The target was a bacteriocin-protection protein from the Terrabacteria group, or possibly one domain of it. Its binding site ran from an aromatic patch, across exposed strands, to a polar stretch of loop and helix.

Target sequence: MKSGDIYPTLAFATQQDWETWLEQHHGEARGVWVKLAKKGVALSSITYAEAVEGALCYGWIDGQAASYDAQYWLQKFTPRGPRSHWSQTNRAKVGALQAAGKMRAAGLRQVALAQADGRWER

Starting minibinder, 71 residues: MKKISEKRAEELIELLEKKLGAPLPEDSWKELAKKLSEAGFSNKEVLSLFENYGVDTALAIAEDKIEELKQ

The predicted pose of the binder on its target:
Amino acid sequence: MKSGDIYPTLAFATQQDWETWLEQHHGEARGVWVKLAKKGVALSSITYAEAVEGALCYGWIDGQAASYDAQYWLQKFTPRGPRSHWSQTNRAKVGALQAAGKMRAAGLRQVALAQADGRWER
Amino acid sequence: MKKISEKRAEELIELLEKKLGAPLPEDSWKELAKKLSEAGFSNKEVLSLFENYGVDTALAIAEDKIEELKQ
């Protein structure tokens, strides 16, 4: 993760903090390493599930994971590229998010692109 | 062969937990291990996936391989 990695490493105490960052940066940032508290560690941190949910709403995707220290591990998030994959699990999560009115325009645009080029239906 | 498949999935969970330095964070990571086991990925291939991709992309790759094997 060190050599050639230009993404900031950031922690978010709440899902709202993560979504605020995404709202401000999703269209311009190349990626971010999100610090996630390890299971059983009593620290203020978003969970992996919350990070993925926010990413889906804004058209981003989880990338490489990495070890960090005794309290945190790192999860990279980047914008979805034109050939990014869609798992059955994440397609289902999008369905639930859309039904709840939580998907943002950027996320819906990525879904529409995947539908149009056949990546959504397999 | 379900017991062999379950045993392999457990081995892959251990591999991923060792790579991460933490217990797996949620069920999607366990589902990935199951699908990678089903698809016949070696330890080297699994580690390579995790050096290059996230769980969502790795799940999609495993799903494609499983579908390929049915044909």
């Amino acid at each position: 993760m060190k050599s050639g990695d230009i993404y900031p490493t950031l922690a978010f105490a709440t899902q709202q903090d993560w979504e605020t960052w995404l709202e401000q940066h999703h269209g311009e940032a190349r990626g971010v390493w999100v610090k996630l508290a390890k299971k059983g560690v009593a620290l203020s941190s978003i969970t992996y599930a919350e990070a993925v949910e926010g990413a889906l709403c804004y058209g981003w995707i989880d990338g490489q994971a990495a070890s960090y220290d005794a309290q945190y591990w790192l999860q990279k998030f980047t914008p979805r590229g034109p050939r990014s994959h869609w798992s059955q699990t994440n397609r289902a999560k999008v369905g639930a998010l859309q039904a709840a009115g939580k998907m943002r325009a950027a996320g819906l645009r990525q879904v529409a692109l995947a539908q149009a080029d056949g990546r959504w239906e397999r | 062969m379900k017991k062999i498949s379950e045993k392999r999935a457990e081995e892959l969970i251990e591999l991923l937990e060792k790579k991460l330095g933490a217990p797996l964070p949620e069920d999607s990571w366990k589902e990935l291990a199951k699908k990678l086991s089903e698809a016949g990925f070696s330890n080297k291939e699994v580690l390579s996936l995790f050096e290059n991709y996230g769980v969502d992309t790795a799940l999609a790759i495993a799903e494609d391989k499983i579908e390929e094997l049915k044909q």

Nothing was measured in the laboratory: all structures and effects on binding were computed predictions.

At the start, binder P25 and W29 rested on the aromatic patch, target Y48 and W73. The binder's fourth helix lay along target H85, S87 and Q88, with binder D56 forming a salt bridge to target R80. Each round changed the current lead, the best design so far, and was judged against it.

## Round 1: E26R

As a result of E26R, predicted affinity held. In the binder's second helix, E26 had touched target Y48 and paired with target K93, whereas arginine found no steady partner. Either that salt bridge mattered little or new contacts elsewhere offset its loss. The change was not kept.

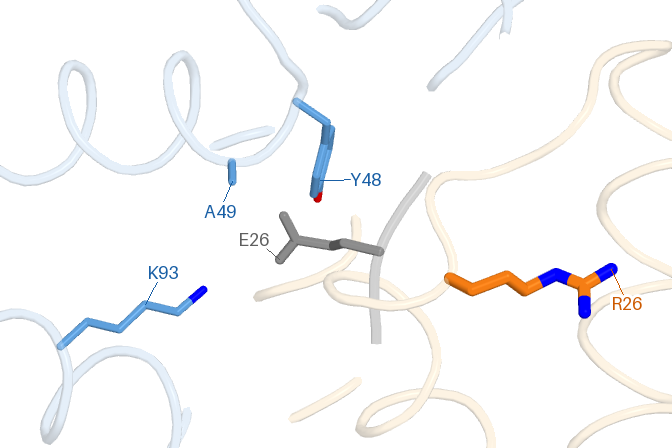
E26R beside target Y48, A49 and K93, with the old side chain gray, the new one orange and target residues blue. Here and below, any dashes link polar atoms that lie close in one sampled model; some don't hold up in repeat predictions, and the text doesn't count them.

## Round 2: L20W/E26W

With L20W/E26W, the modelled binder appeared to bind just as tightly. In the first helix, L20 had leaned on target W73; tryptophan instead met target Q64 and A65 and made a backbone hydrogen bond with target S67. Binder W26 had no lasting contact. The interface was rearranged without net benefit, and the starting design stayed.

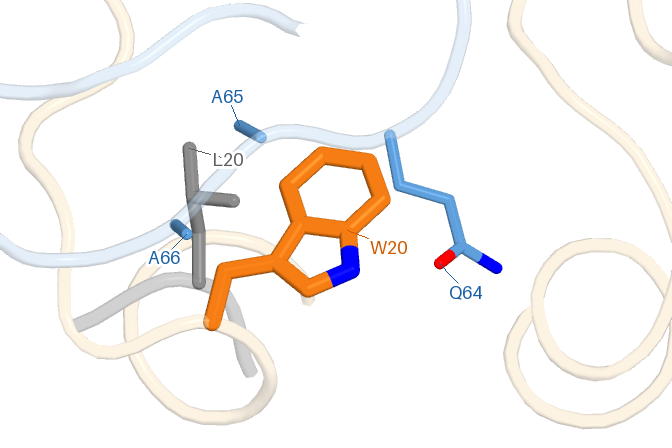
L20W with target Q64, A65 and A66, the old binder superimposed on the new pose.

## Round 3: W29Y

If W29Y were made, the prediction ran, binding would probably be untouched. The second-helix tryptophan had spanned target Y48, A65 and W73, while the smaller tyrosine only grazed the last two. The large ring therefore seemed dispensable, though the change was not adopted.

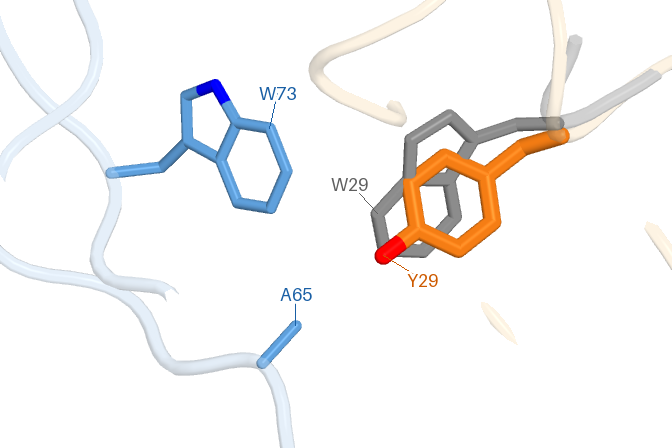
W29Y with target A65 and W73, the old binder superimposed on the new pose.

## Round 4: L24Y

In the calculations, L24Y appeared neutral. Neither leucine nor tyrosine at this binder loop position held a steady contact, so the added ring apparently had nothing to grip. The current lead was unchanged.

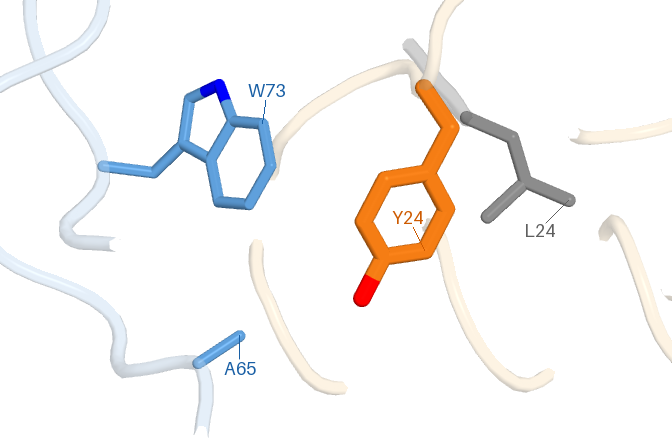
L24Y with target A65 and W73.

## Round 5: L20M

L20M was predicted to be neutral for binding relative to the current lead. Methionine lay against target W73 as leucine had, one hydrophobic side chain standing in for another. Leucine was retained.

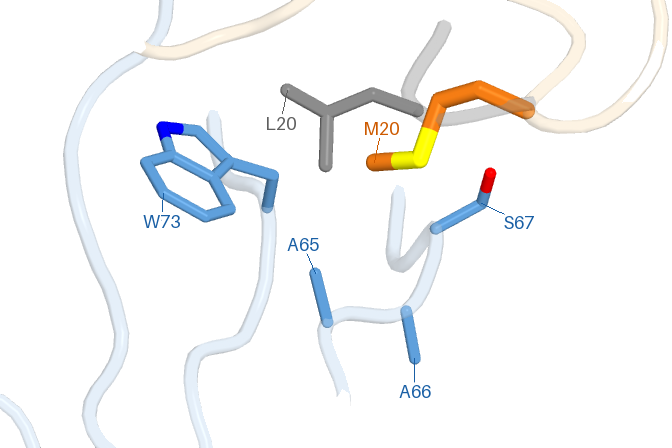
L20M with target A65, A66, S67 and W73.

## Round 6: W29Y/V55I

Adding W29Y/V55I was expected to make binding no different. At the start of the fourth helix, I55 kept the backbone hydrogen bond to target D62 and also reached target Y48, which binder position 29 again gave up. Since W29Y alone had been neutral, the extra packing probably added little. Neither change was carried forward.

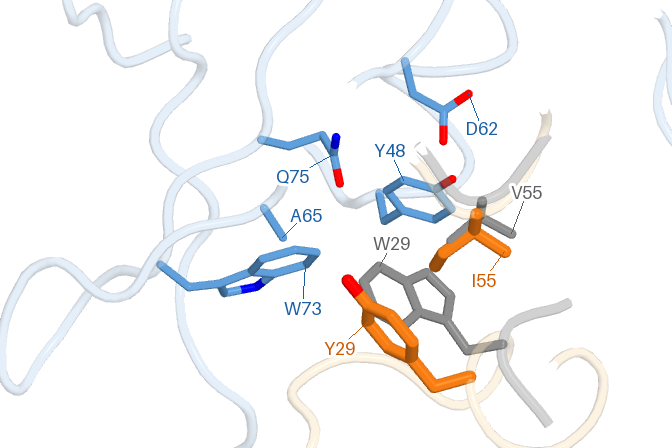
W29Y/V55I with target Y48, D62, A65, W73 and Q75.

## Round 7: A22Y/D56E

As a result of A22Y/D56E, predicted affinity increased. In the loop after the first helix, A22 had scarcely reached target K38, but tyrosine packed against both K38 and target W73.

Binder E56 preserved aspartate's salt bridge to target R80 and hydrogen bonds to target S87 and N90. It added packing on target H85 and W86, and a close approach of like charges at target D62 gave way to a backbone hydrogen bond. The longer side chain may have placed its charge better, but the two changes were not tested separately. Both entered the current lead.

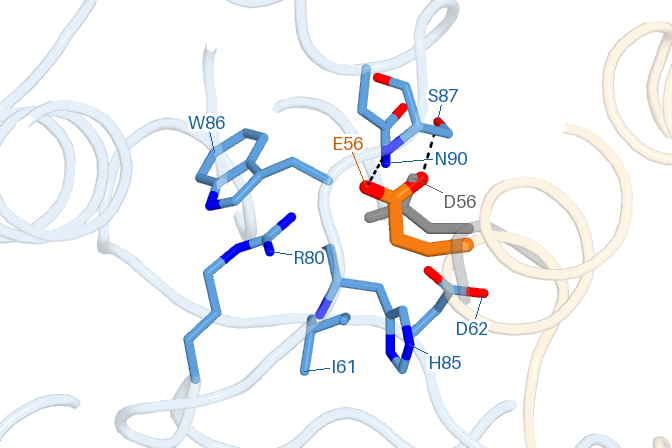
D56E among target I61, D62, R80, H85, W86, S87 and N90.

## Round 8: E51L/V55A

With E51L/V55A, the binder was predicted to bind far less tightly. Binder E51, in the third helix, and V55 had made backbone hydrogen bonds to target Q64 and D62, respectively. The variant could not be placed reliably and was dropped. Backbone bonds can survive a side-chain swap, so these contacts alone did not explain the loss.

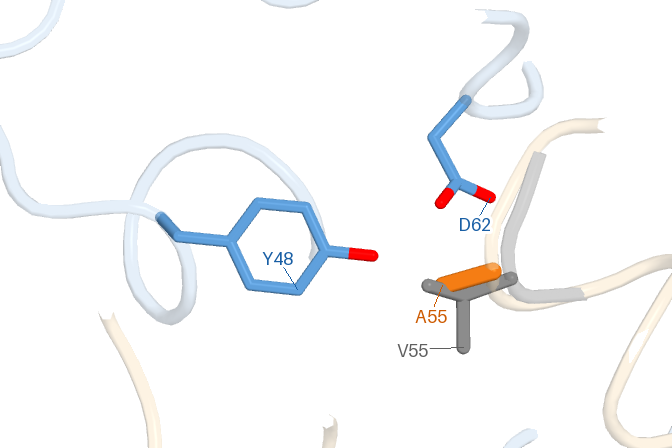
V55A with target Y48 and D62.

## Round 9: E56L/T57Y

If E56L/T57Y were made, modelling suggested, binding would be severely compromised. Leucine could not supply glutamate's salt bridge or side-chain hydrogen bonds, and tyrosine put a bulky ring where T57 had met target H85. Either could have explained why no convincing complex emerged. Both were discarded.

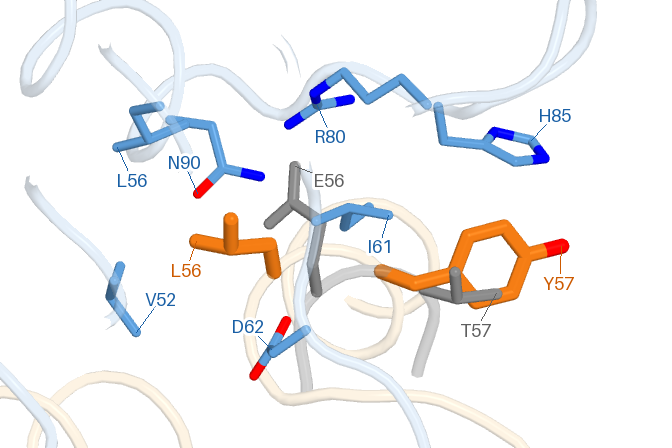
E56L/T57Y with target residues including I61, D62, R80, H85 and N90.

## Round 10: A60L/E63K

In the calculations, A60L/E63K appeared to compromise binding badly. On the fourth helix, A60 had sat against target H85, while E63 had touched target S87 and hydrogen-bonded to the backbone of target Q88. With one enlarged and the other reversed in charge, the binding mode became uncertain. This round could not apportion blame, and the pair was rejected.

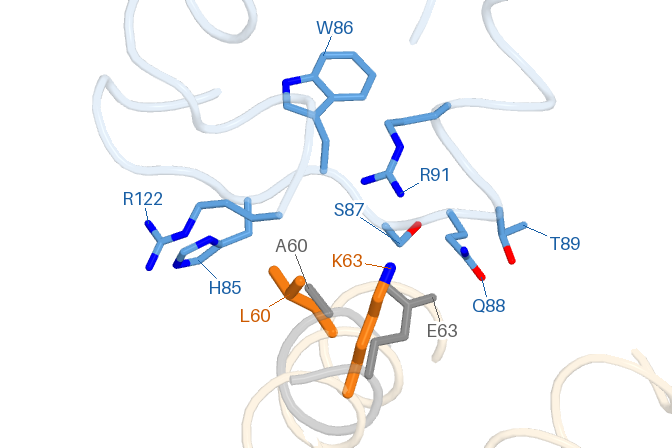
A60L/E63K with target residues including H85, S87, Q88 and R122.

## Round 11: F50D/E63I

F50D/E63I was predicted to be highly detrimental relative to the current lead, and yielded no trustworthy pose. Binder F50, in the third helix, had no steady target contact, so a charge there may have disturbed the binder's own fold. Isoleucine also lacked the carboxylate that suited the backbone of target Q88. Neither was kept.

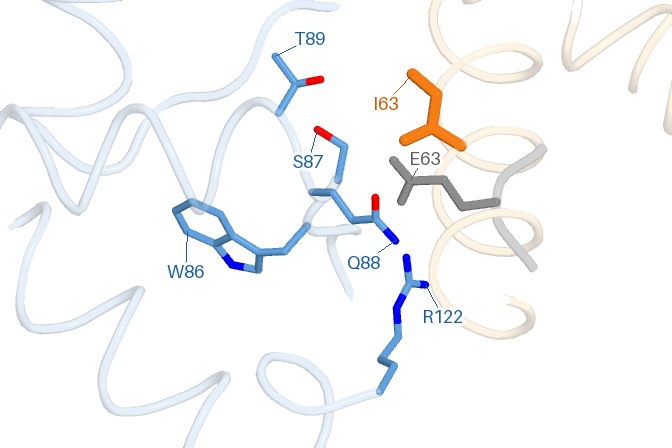
E63I with target W86, S87, Q88, T89 and R122, the variant superimposed on the earlier design's pose.

## Round 12: A60L

Adding A60L alone was expected to make binding much weaker. Again there was no dependable pose, so this half of round 10 was enough to do the damage. Leucine perhaps fitted poorly where alanine's methyl group had met target H85. Alanine stayed.

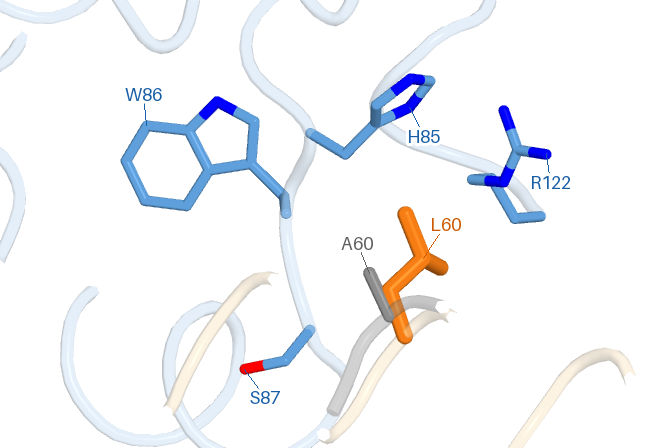
A60L with target H85, W86, S87 and R122.

## Round 13: G54Y

As a result of G54Y, predicted affinity decreased sharply. This glycine, in the loop before the fourth helix, had only brushed target D62, G63 and Q64, yet the variant had no well-defined placement. A ring may have lacked room beside that strand, or the turn may have needed glycine's backbone freedom. The change was dropped.

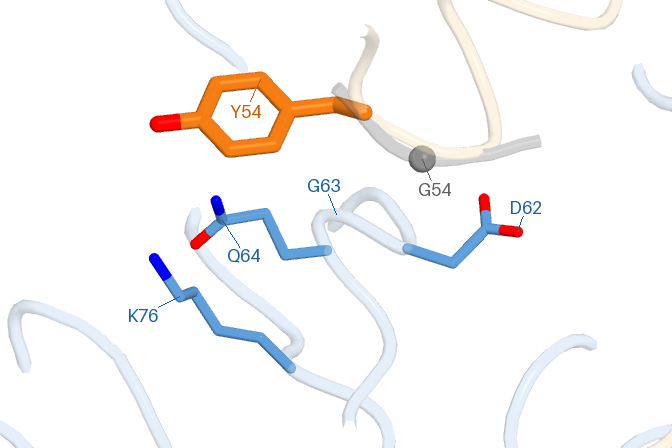
G54Y with target D62, G63, Q64 and K76.

## Round 14: S28V/I61V

With S28V/I61V, the modelled binder appeared to bind more tightly. In the second helix, S28 had hardly touched target Y48 and K93; valine packed on Y48, a natural match of a nonpolar side chain with an aromatic ring. Binder position 61, in the fourth helix, went from no steady contact to a faint one with target H85.

Elsewhere, binder L24 gained contact with target Y48 as binder W29 lost it, and binder E31 hydrogen-bonded to target T89. The contacts offered a clearer rationale for S28V, but neither change was isolated. Both joined the current lead.

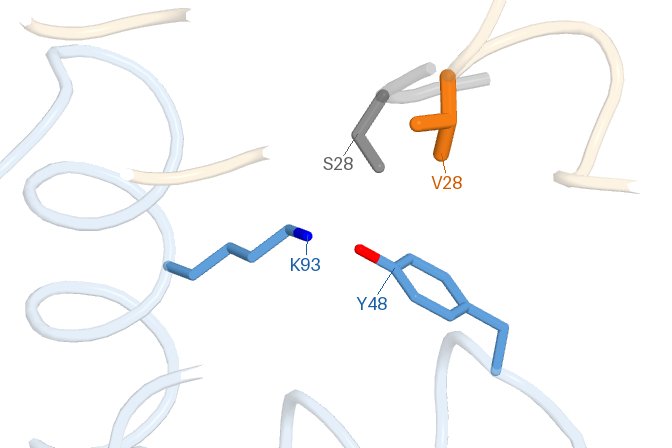
S28V with target Y48 and K93.

## Round 15: P23E

If P23E were made, the prediction indicated, binding would be greatly improved. The loop proline had rested on target W73. Glutamate kept that contact, packed against target K38 and hydrogen-bonded to the backbone of target K39. A negative charge plausibly suited these adjacent lysines, although no salt bridge was seen, and removing proline may have let the loop settle. This single change was carried forward.

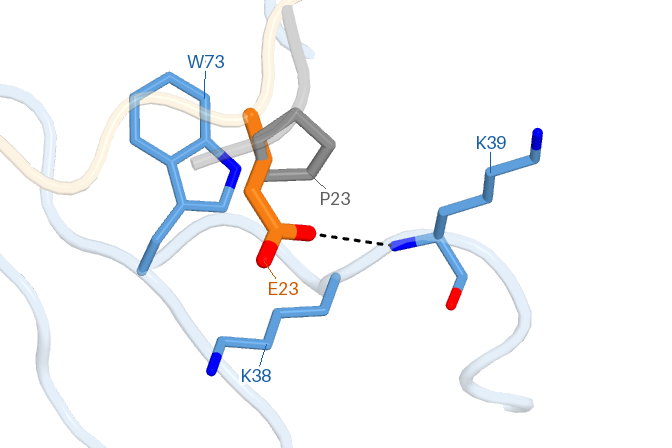
P23E with target K38, K39 and W73.

## Round 16: P25V/Y53F

In the calculations, P25V/Y53F appeared to compromise binding heavily. Binder P25 had packed on target Y48, whereas valine merely skimmed target K39. In the later loop, binder position 53 stayed marginal to target G63 and Q64 with either ring.

Binder E23 gained a salt bridge to target K39 but lost its hydrogen bond to that residue's backbone and its packing on target K38. Proline may have held the loop in shape, though Y53F could also have contributed. Both changes were set aside.

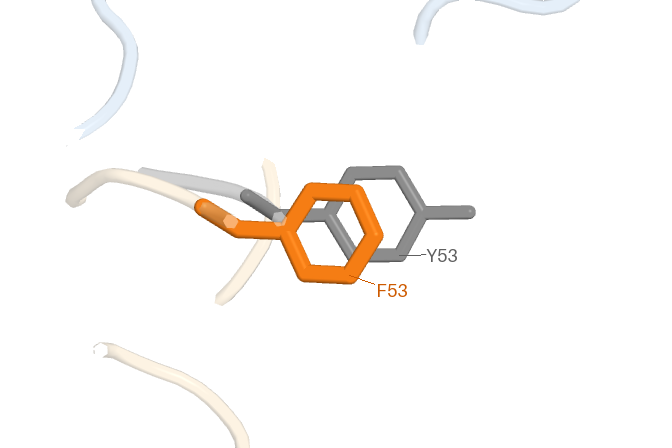
Y53F, with no target residue near enough to be drawn.

## Round 17: E56L/V61I

E56L/V61I was predicted to be strongly detrimental relative to the current lead. Leucine still touched target I61, D62 and N90, but the salt bridge to target R80 and hydrogen bonds to target S87 and N90 disappeared. Binder D64 also lost its salt bridge to target R122. The restored isoleucine met target H85 as valine had, making the missing carboxylate the likelier, though unproven, cause. The pair was rejected.

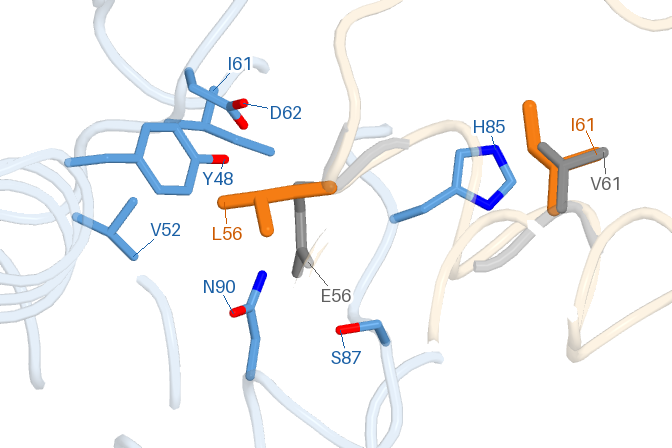
E56L/V61I with target residues including I61, D62, H85, S87 and N90.

## Round 18: Y22F/A60W

Adding Y22F/A60W was expected to make binding weaker. By now, binder Y22 lay on target A65 and W73 and hydrogen-bonded to the backbone of target G63. Phenylalanine, lacking the hydroxyl, lost that bond and sat against target K38 and W73, while binder E23 lost its hold on target K38, W73 and the K39 backbone.

Binder W60 kept contact with target H85 and reached target R122. A large residue could thus be modelled there, at least in this later design, so size alone might not explain round 12. The two changes could not be disentangled, and neither was kept.

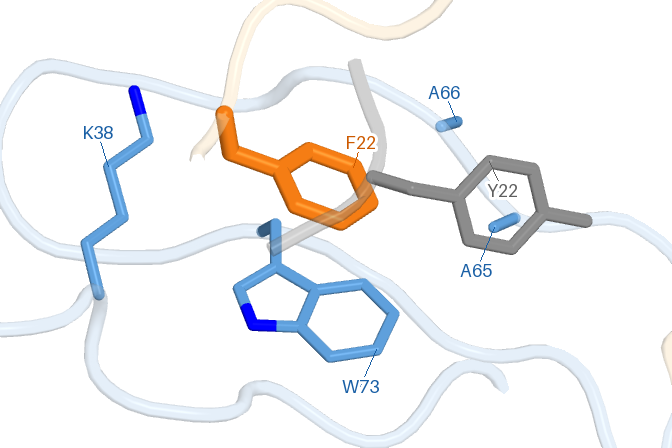
Y22F with target K38, A65, A66 and W73, the old binder superimposed on the new pose.

## What the predictions favored

The best design came from round 15 and carried A22Y/P23E/S28V/D56E/I61V. It was predicted to bind far better than the start, with a confidently modelled interface.

Final sequence: MKKISEKRAEELIELLEKKLGYELPEDVWKELAKKLSEAGFSNKEVLSLFENYGVETALAVAEDKIEELKQ

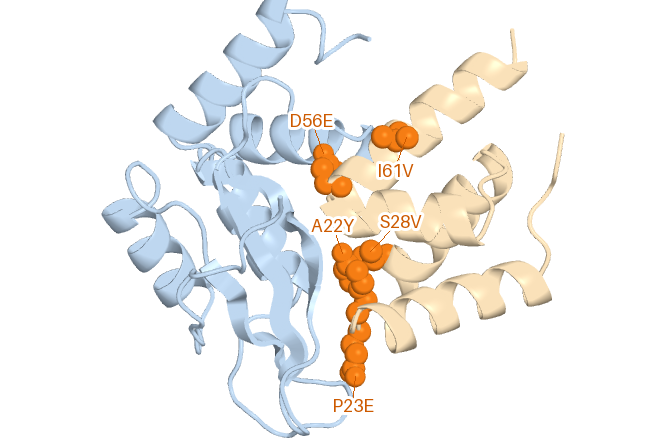
The whole final complex, with the target pale blue, the binder pale orange and side chains that differ from the start as orange spheres.

On the polar side of the site, the predictions favored glutamate at binder position 56, pairing with target R80 and hydrogen-bonding to target S87 and N90. Along the same helix, compact T57, A60 and V61 lined target H85, while acidic E63 and D64 engaged target Q88 and R122. Binder E51 and V55 held the target strand through backbone hydrogen bonds, with glycine preferred over tyrosine at 54.

On the aromatic side, they favored binder Y22 against target W73, with a hydrogen bond to the target backbone, and nonpolar L24, P25 and V28 around target Y48. Glutamate at binder position 23, beside target K38 and K39, gave the clearest gain from a single change. Binder positions 20, 26 and 29 tolerated the replacements tried but gained nothing from them.

The predictions argued directly against A60L and G54Y. Less certainly, because these changes came in pairs, they argued against removing the binder's acids at 51, 56 or 63, shrinking V55, charging F50, or replacing Y22 or P25.